User: The target is phosphinothricin acetyltransferase from Bacteroidota.

Target sequence: MANHFNIREAQEKDLPQILWILNDAIKNTTAIYHYEEQSQSQFQQWFQDKLLNNFPVFIIEENDIIMAYGTYGTFRPFAGFQFTVEHSVYVHPEHQGKGLGKIMLQALIERATKDGFHCMIAGIDAENTSSIAFHKKFGFKEAGRFPQAGRKFDRWLDLVFMQLLLK

Starting binder: MKRKLSKEDKIVALRQAYKEIAMLLKENMPMLIDFAPKFMRDYAEIMEEAESETPEEVSDEEFKEKLKEILMKYAEEVIKKHQ

Here is the predicted structure of the unmutated complex.
């Protein structure tokens, strides 16, 4: 591989750079329907909760610069859904176009399969056709659409759910 | 009730055992995560050890308690190494 990047599990020292990526996505994109940036203390609690539930937080870094992060967690908080996870992948805006999303999603799928999960869900803005196409390449299939389920940037957003059954 | 647990039953027991131990050790959690990823992430090895130390038919609770014993043993070893 020509790049010198590294994929690994996040540690507490990584949280400031990961938080910057998340807050950029909150402020500037429809990848997440959150409006308010998160504080460092909110994010530290989020990370501790991931660890207590044994959910991964992966990063891709090069020379101590975090270029992307990804995770998965509970789809719905009921026992019948305990074998289903929902994932999130965020790529730093200055490092897009380098295939980092592909590497991250593959790592999440492999970890979820190893940990005995049955199903992985992705929720995607319907207008993000490149993300939808990207997920189809991994074998995700559209499971449903919810017109105007989200609102951000003073407009209604159609939400697409895609699903991968894990082996 | 004792029975032959499915793979899914054992995974549920392991996740429950992990969560109970992780909450018990919360004050040491950052140290464990930094220095014992095998303990926190290697479910296959923990599962194989528990299966080797329990009967083929076992209750959900008995299997979970064995998993907790194994997780606690490894957690104690990590804590000792970093005190």
């Amino acid at each position: 591989m020509a790049n010198h990047f590294n994929i690994r599990e996040a540690q507490e020292k990584d949280l400031p750079q990961i938080l910057w990526i998340l807050n950029d996505a909150i402020k500037n994109t429809t990848a997440i329907y959150h409006y308010e940036e998160q504080s460092q203390s909110q994010f530290q609690q989020w990370f501790q909760d991931k660890l207590l539930n044994n959910f991964p937080v992966f990063i891709i870094e090069e020379n101590d610069i975090i270029m992307a992060y990804g995770t998965y967690g509970t789809f719905r908080p009921f026992a019948g859904f305990q074998f289903t996870v929902e994932h999130s992948v965020y790529v730093h805006p200055e490092h897009q176009g380098k295939g980092l999303g592909k590497i991250m999603l593959q790592a999440l799928i492999e970890r979820a399969t190893k940990d005995g999960f049955h199903c992985m869900i992705a929720g995607i803005d319907a207008e993000n056709t490149s993300s939808i196409a990207f997920h189809k390449k991994f074998g995700f299939k559209e499971a449903g659409r919810f017109p105007q389920a989200g609102r951000k940037f003073d407009r209604w957003l159609d939400l697409v759910f895609m699903q991968l059954l894990l082996k | 009730m004792k029975r032959k647990l499915s793979k899914e039953d054992k995974i549920v027991a392991l996740r429950q055992a992990y969560k109970e131990i992780a909450m018990l050790l919360k004050e040491n959690m950052p140290m464990l995560i930094d220095f014992a990823p095998k303990f926190m992430r290697d479910y296959a090895e923990i599962m194989e050890e528990a299966e080797s130390e329990t009967p083929e038919e076992v209750s959900d609770e008995e299997f979970k308690e064995k998993l907790k014993e194994i997780l606690m043993k490894y957690a104690e070893e990590v804590i000792k190494k970093h005190q």

Every structure here, and every gain, loss or lack of change, is computed rather than measured.

What does M40Q do in the binder's second helix?

Model: M40 only grazes target N54. The swap is expected to enhance affinity greatly, and this mutant becomes the working design. Q40 hydrogen-bonds to target N54, R111 and D115, and through its backbone to K114. An amide probably suits this polar patch better, though the binder also shifts, gaining contacts with target Q48 and L52 while losing some others.

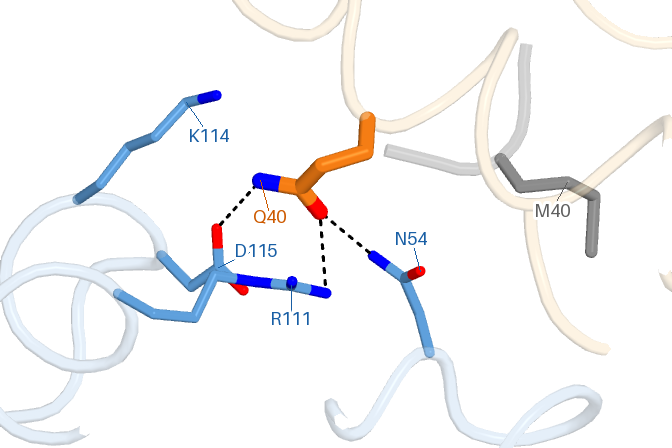
M40Q near target N54, R111, K114 and D115 (blue), with the old side chain gray, the new one orange, and the old binder laid onto the new pose. These views use one predicted model apiece and draw its polar contacts as dashes; the text goes by what most predictions agree on, which may be fewer bonds.

User: What about Y43N, a turn further along?

Model: Y43 now just brushes target K114 and D115. The mutant comes out far behind in the prediction. No reliable pose emerges, so contacts cannot explain this; asparagine's poor fit in helices may contribute.

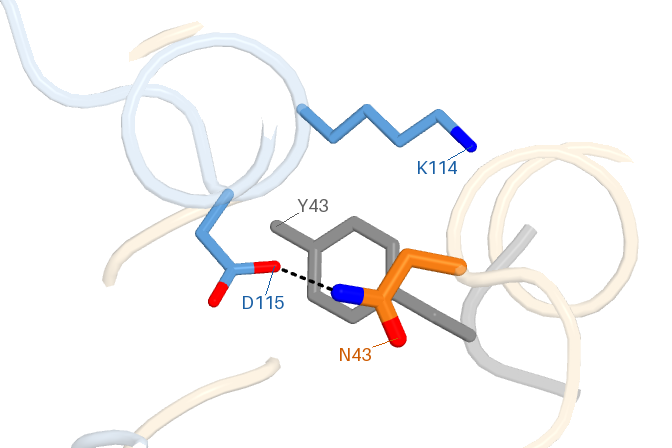
Y43N beside target K114 and D115.

User: And F39T, in the same helix?

Model: F39 rests against target N54. The swap is predicted to be harmful. T39 makes no lasting contact, and binder Q40 loses its hydrogen bond to target D115, suggesting that the ring helps position its neighbor.

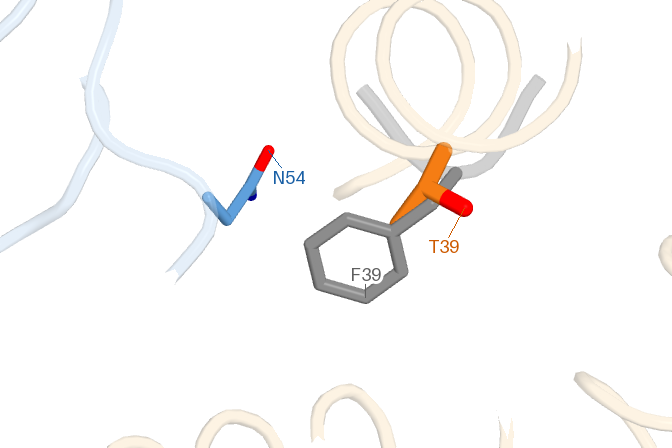
F39T beside target N54.

User: How does M29S fare?

Model: M29, in the second helix, lies against target Q48. Serine is expected to reduce affinity. It hydrogen-bonds to target E12, but the Q48 packing goes, and binder Y18 leaves target L52. Despite added contacts elsewhere, a small polar group apparently cannot replace the longer side chain.

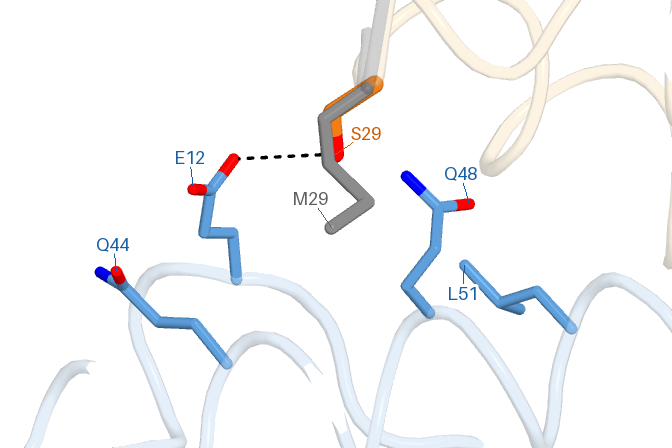
M29S with target E12, Q44, Q48 and L51.

User: What happens with L32I?

Model: L32, also in the second helix, nestles against target L51 and L52. This mutant comes out behind in the prediction. I32 reaches only L51, so side-chain shape seems to matter even when size and hydrophobic character are preserved.

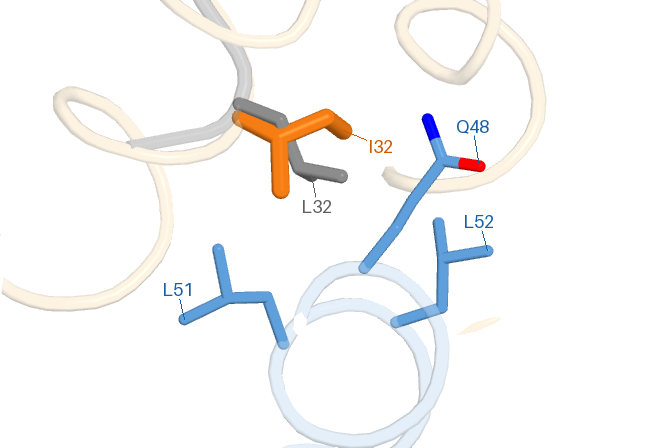
L32I with target Q48, L51 and L52.

User: What about K26S, in the first helix?

Model: K26 touches target L52, and its backbone hydrogen-bonds to target Q48. The swap is predicted to be harmless, though it is not carried forward. The backbone bond survives, while binder positions 23 and 26 both lose L52. Those packing contacts probably contribute little.

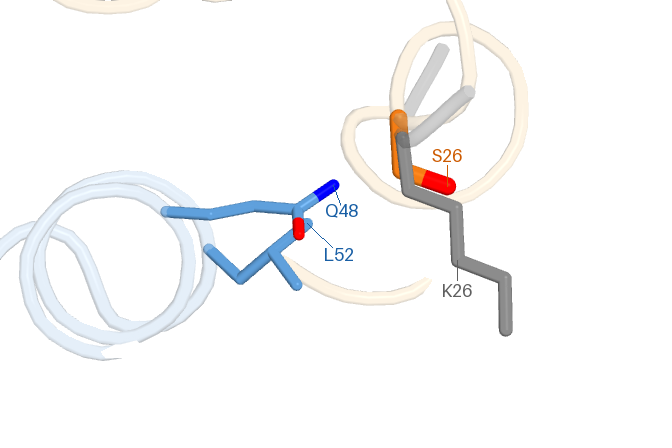
K26S beside target Q48 and L52.

User: And K19L?

Model: K19, in the first helix, hydrogen-bonds to target N53. Leucine is expected to reduce affinity. It settles against target L52 instead, and that hydrophobic contact apparently does not repay the lost bond.

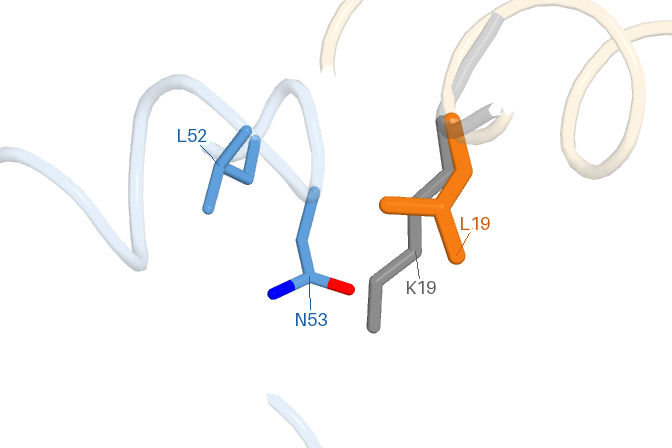
K19L beside target L52 and N53.

User: What does Y43K do?

Model: The tyrosine makes only glancing contact with target K114 and D115. Lysine comes out ahead in the prediction, making M40Q+Y43K the working design. K43 forms a salt bridge with D115, and binder V12 gains contact with target Q82. The charge pairing likely helps, and lysine also suits a helix better than asparagine does.

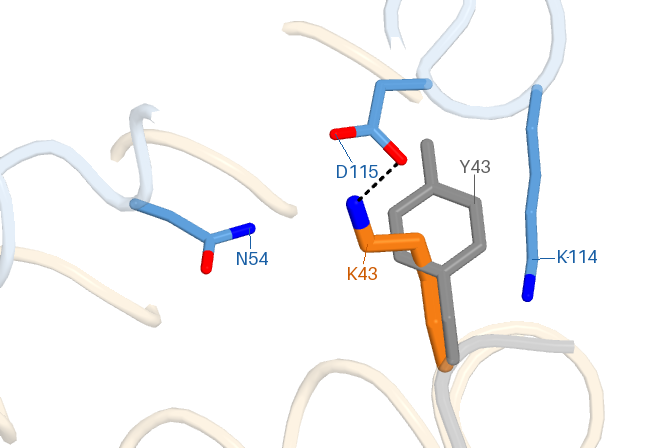
Y43K with target N54, K114 and D115.

User: How about I33N?

Model: I33, in the second helix, leans on target F47. Predicted affinity is essentially unchanged, and the working design keeps isoleucine. N33 merely skims target Q11, E12, F47 and L51, but binder M29 picks up F47, which may compensate.

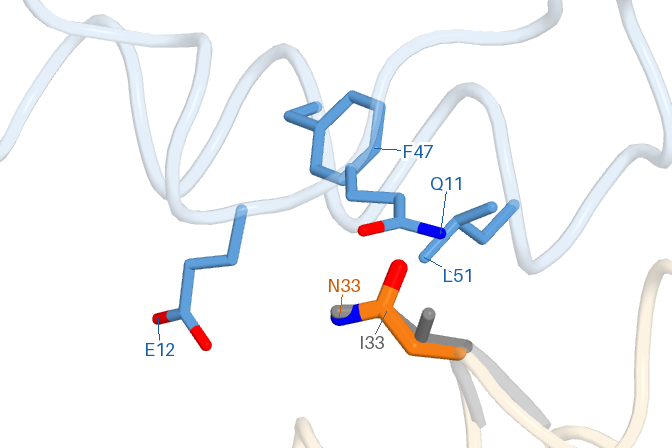
I33N with target Q11, E12, F47 and L51.

User: What happens with Y18T?

Model: From the first helix, Y18 hydrogen-bonds to the backbone of target L51 and lies against L52 and N54. The swap is predicted to be very harmful. T18 has no persistent contact, and binder Q40 loses its hydrogen bond to target R111. Threonine is probably too short to span the gap.

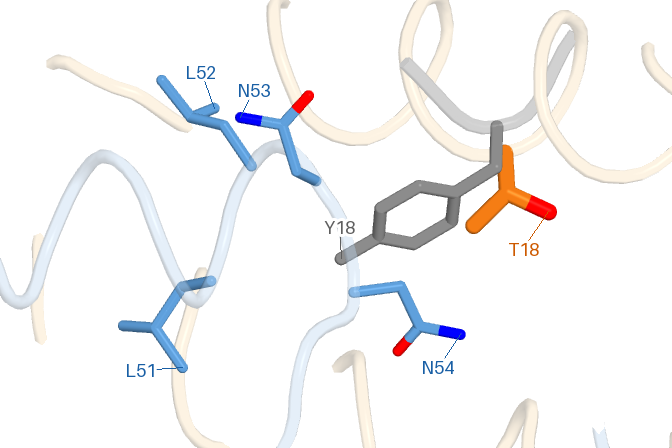
Y18T with target L51, L52, N53 and N54.

User: And Y18K?

Model: It replaces the same tyrosine contacts with target L51, L52 and N54. The mutant comes out behind the working design in the prediction. K18 keeps the bond to L51's backbone and the N54 contact but misses L52. Its reach may explain why it costs less than threonine, while the ring seems necessary for full packing.

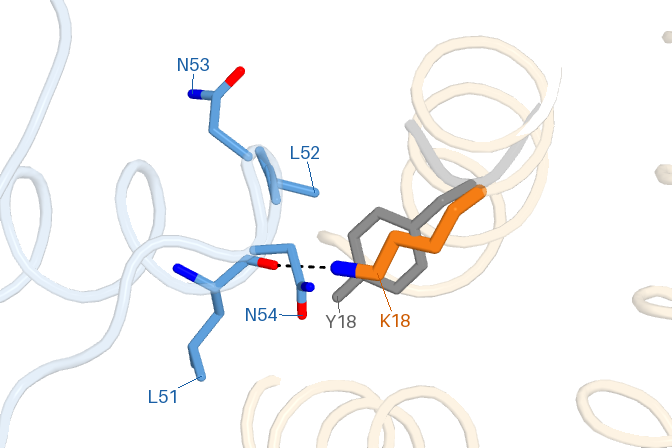
Y18K with target L51, L52, N53 and N54.

User: What about R15Y, a turn earlier?

Model: R15 hydrogen-bonds to the backbones of target Q82 and D115 and rests on F117. Tyrosine is expected to reduce affinity. It loses all of these and touches target N54 instead, probably because one hydroxyl cannot bridge backbone carbonyls as arginine's guanidinium can.

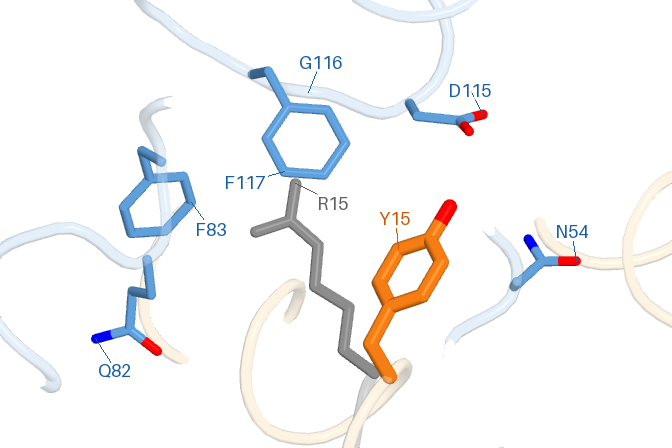
R15Y with target N54, Q82, F83, D115, G116 and F117.

User: How does L32F fare?

Model: L32 sits against target L51 and L52. Phenylalanine comes out far behind in the prediction. It keeps both and adds target Q48, but binder A22 and K26 lose L52, binder I33 loses target F47, and binder K43 approaches the likewise positive target R111. The larger ring may push the surrounding interface out of register.

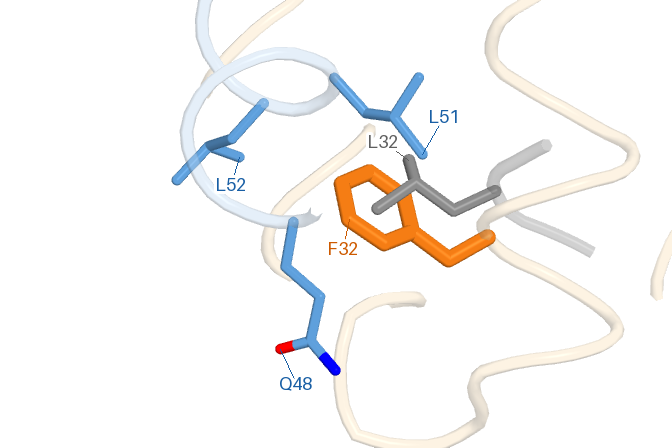
L32F with target Q48, L51 and L52.

User: What does P37R do?

Model: P37, in the second helix, has no stable contact with the target. The swap is predicted to be helpful, so the working design becomes M40Q+Y43K+P37R. R37 lies along target E9, forms a salt bridge with it and hydrogen-bonds to the backbone of target A10. Binder M29 and I33 gain packing, while V12 and A22 lose some. The new polar anchor is the likely reason, though removing proline may also ease the helix.

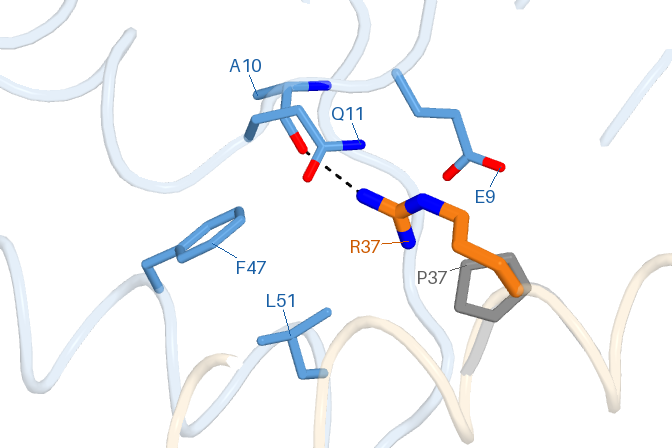
P37R with target E9, A10, Q11, F47 and L51.

User: And R37W?

Model: R37 holds target E9 and the A10 backbone. Tryptophan is expected to reduce affinity sharply. The mutant has no dependable pose, so its contacts are unknown. Proline also lacks the salt bridge yet permits a pose, which suggests that the rigid bulk is an added problem.

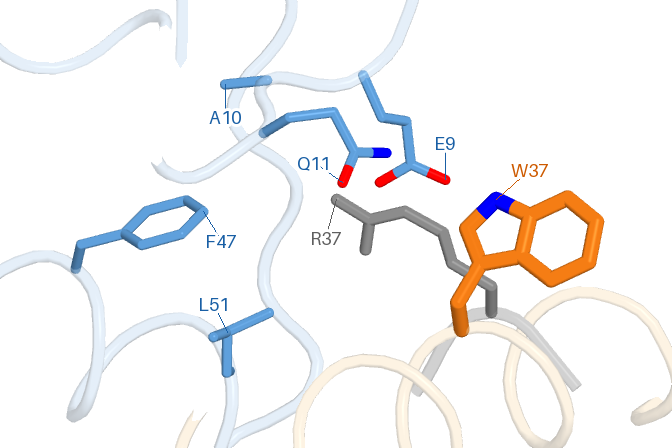
R37W laid onto the earlier design's pose, with target E9, A10, Q11, F47 and L51.

User: What about K26Y?

Model: K26 now contacts the target only through its backbone hydrogen bond to Q48. The mutant comes out level in the prediction, and lysine stays. Y26 keeps that bond, packs against target Q48 and L52, and hydrogen-bonds to D49. Binder L32 loses L52, possibly offsetting these gains, though the serine result also suggests this side chain matters little.

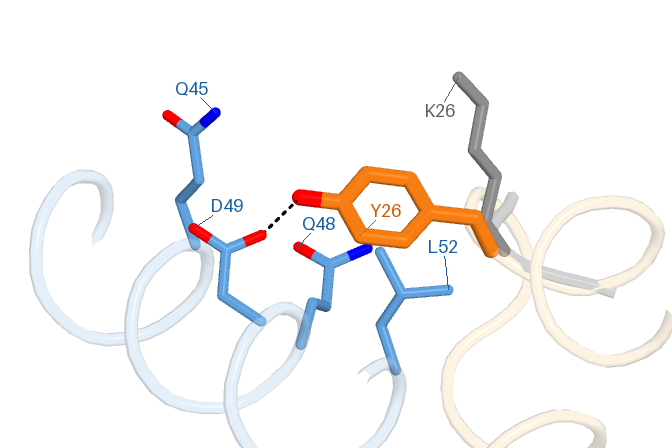
K26Y with target Q45, Q48, D49 and L52.

User: Which design is best overall?

Model: P37R+M40Q+Y43K, which comes out far ahead of the start in the prediction and has a confidently modelled interface.

Its sequence: MKRKLSKEDKIVALRQAYKEIAMLLKENMPMLIDFARKFQRDKAEIMEEAESETPEEVSDEEFKEKLKEILMKYAEEVIKKHQ

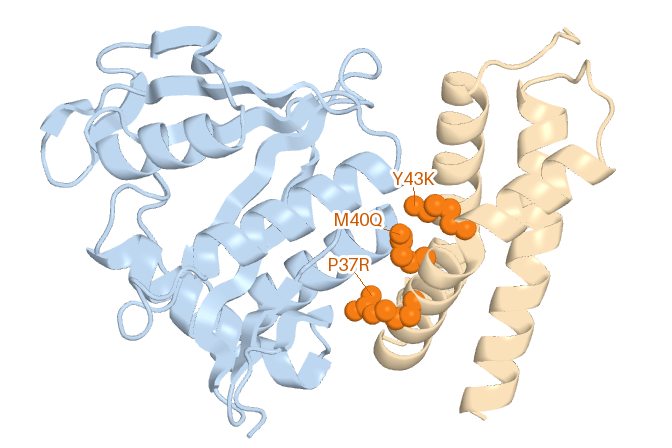
The whole final complex, with the target pale blue, the binder pale orange and the side chains that differ from the start as orange spheres.

User: What does this target want from a binder?

Model: The predictions favor long polar side chains on the binder's second helix: glutamine at 40 for target N54, R111 and D115, lysine at 43 for D115, and arginine at 37 for E9. On the first helix they favor R15 and Y18, which bond to the target's backbone, and K19 for target N53.

For packing, they favor binder L32 against target L51 and L52, binder M29 against target Q48, and binder F39 against target N54. Binder positions 26 and 33 tolerate the swaps tried. Binder E8, I11 and V12 cover target F83, but their importance is untested.

The predictions argue against short side chains at binder positions 18, 29, 39 and 43, aromatic rings at 15, 32 and 37, isoleucine at 32, and trading the hydrogen bond at 19 for hydrophobic contact.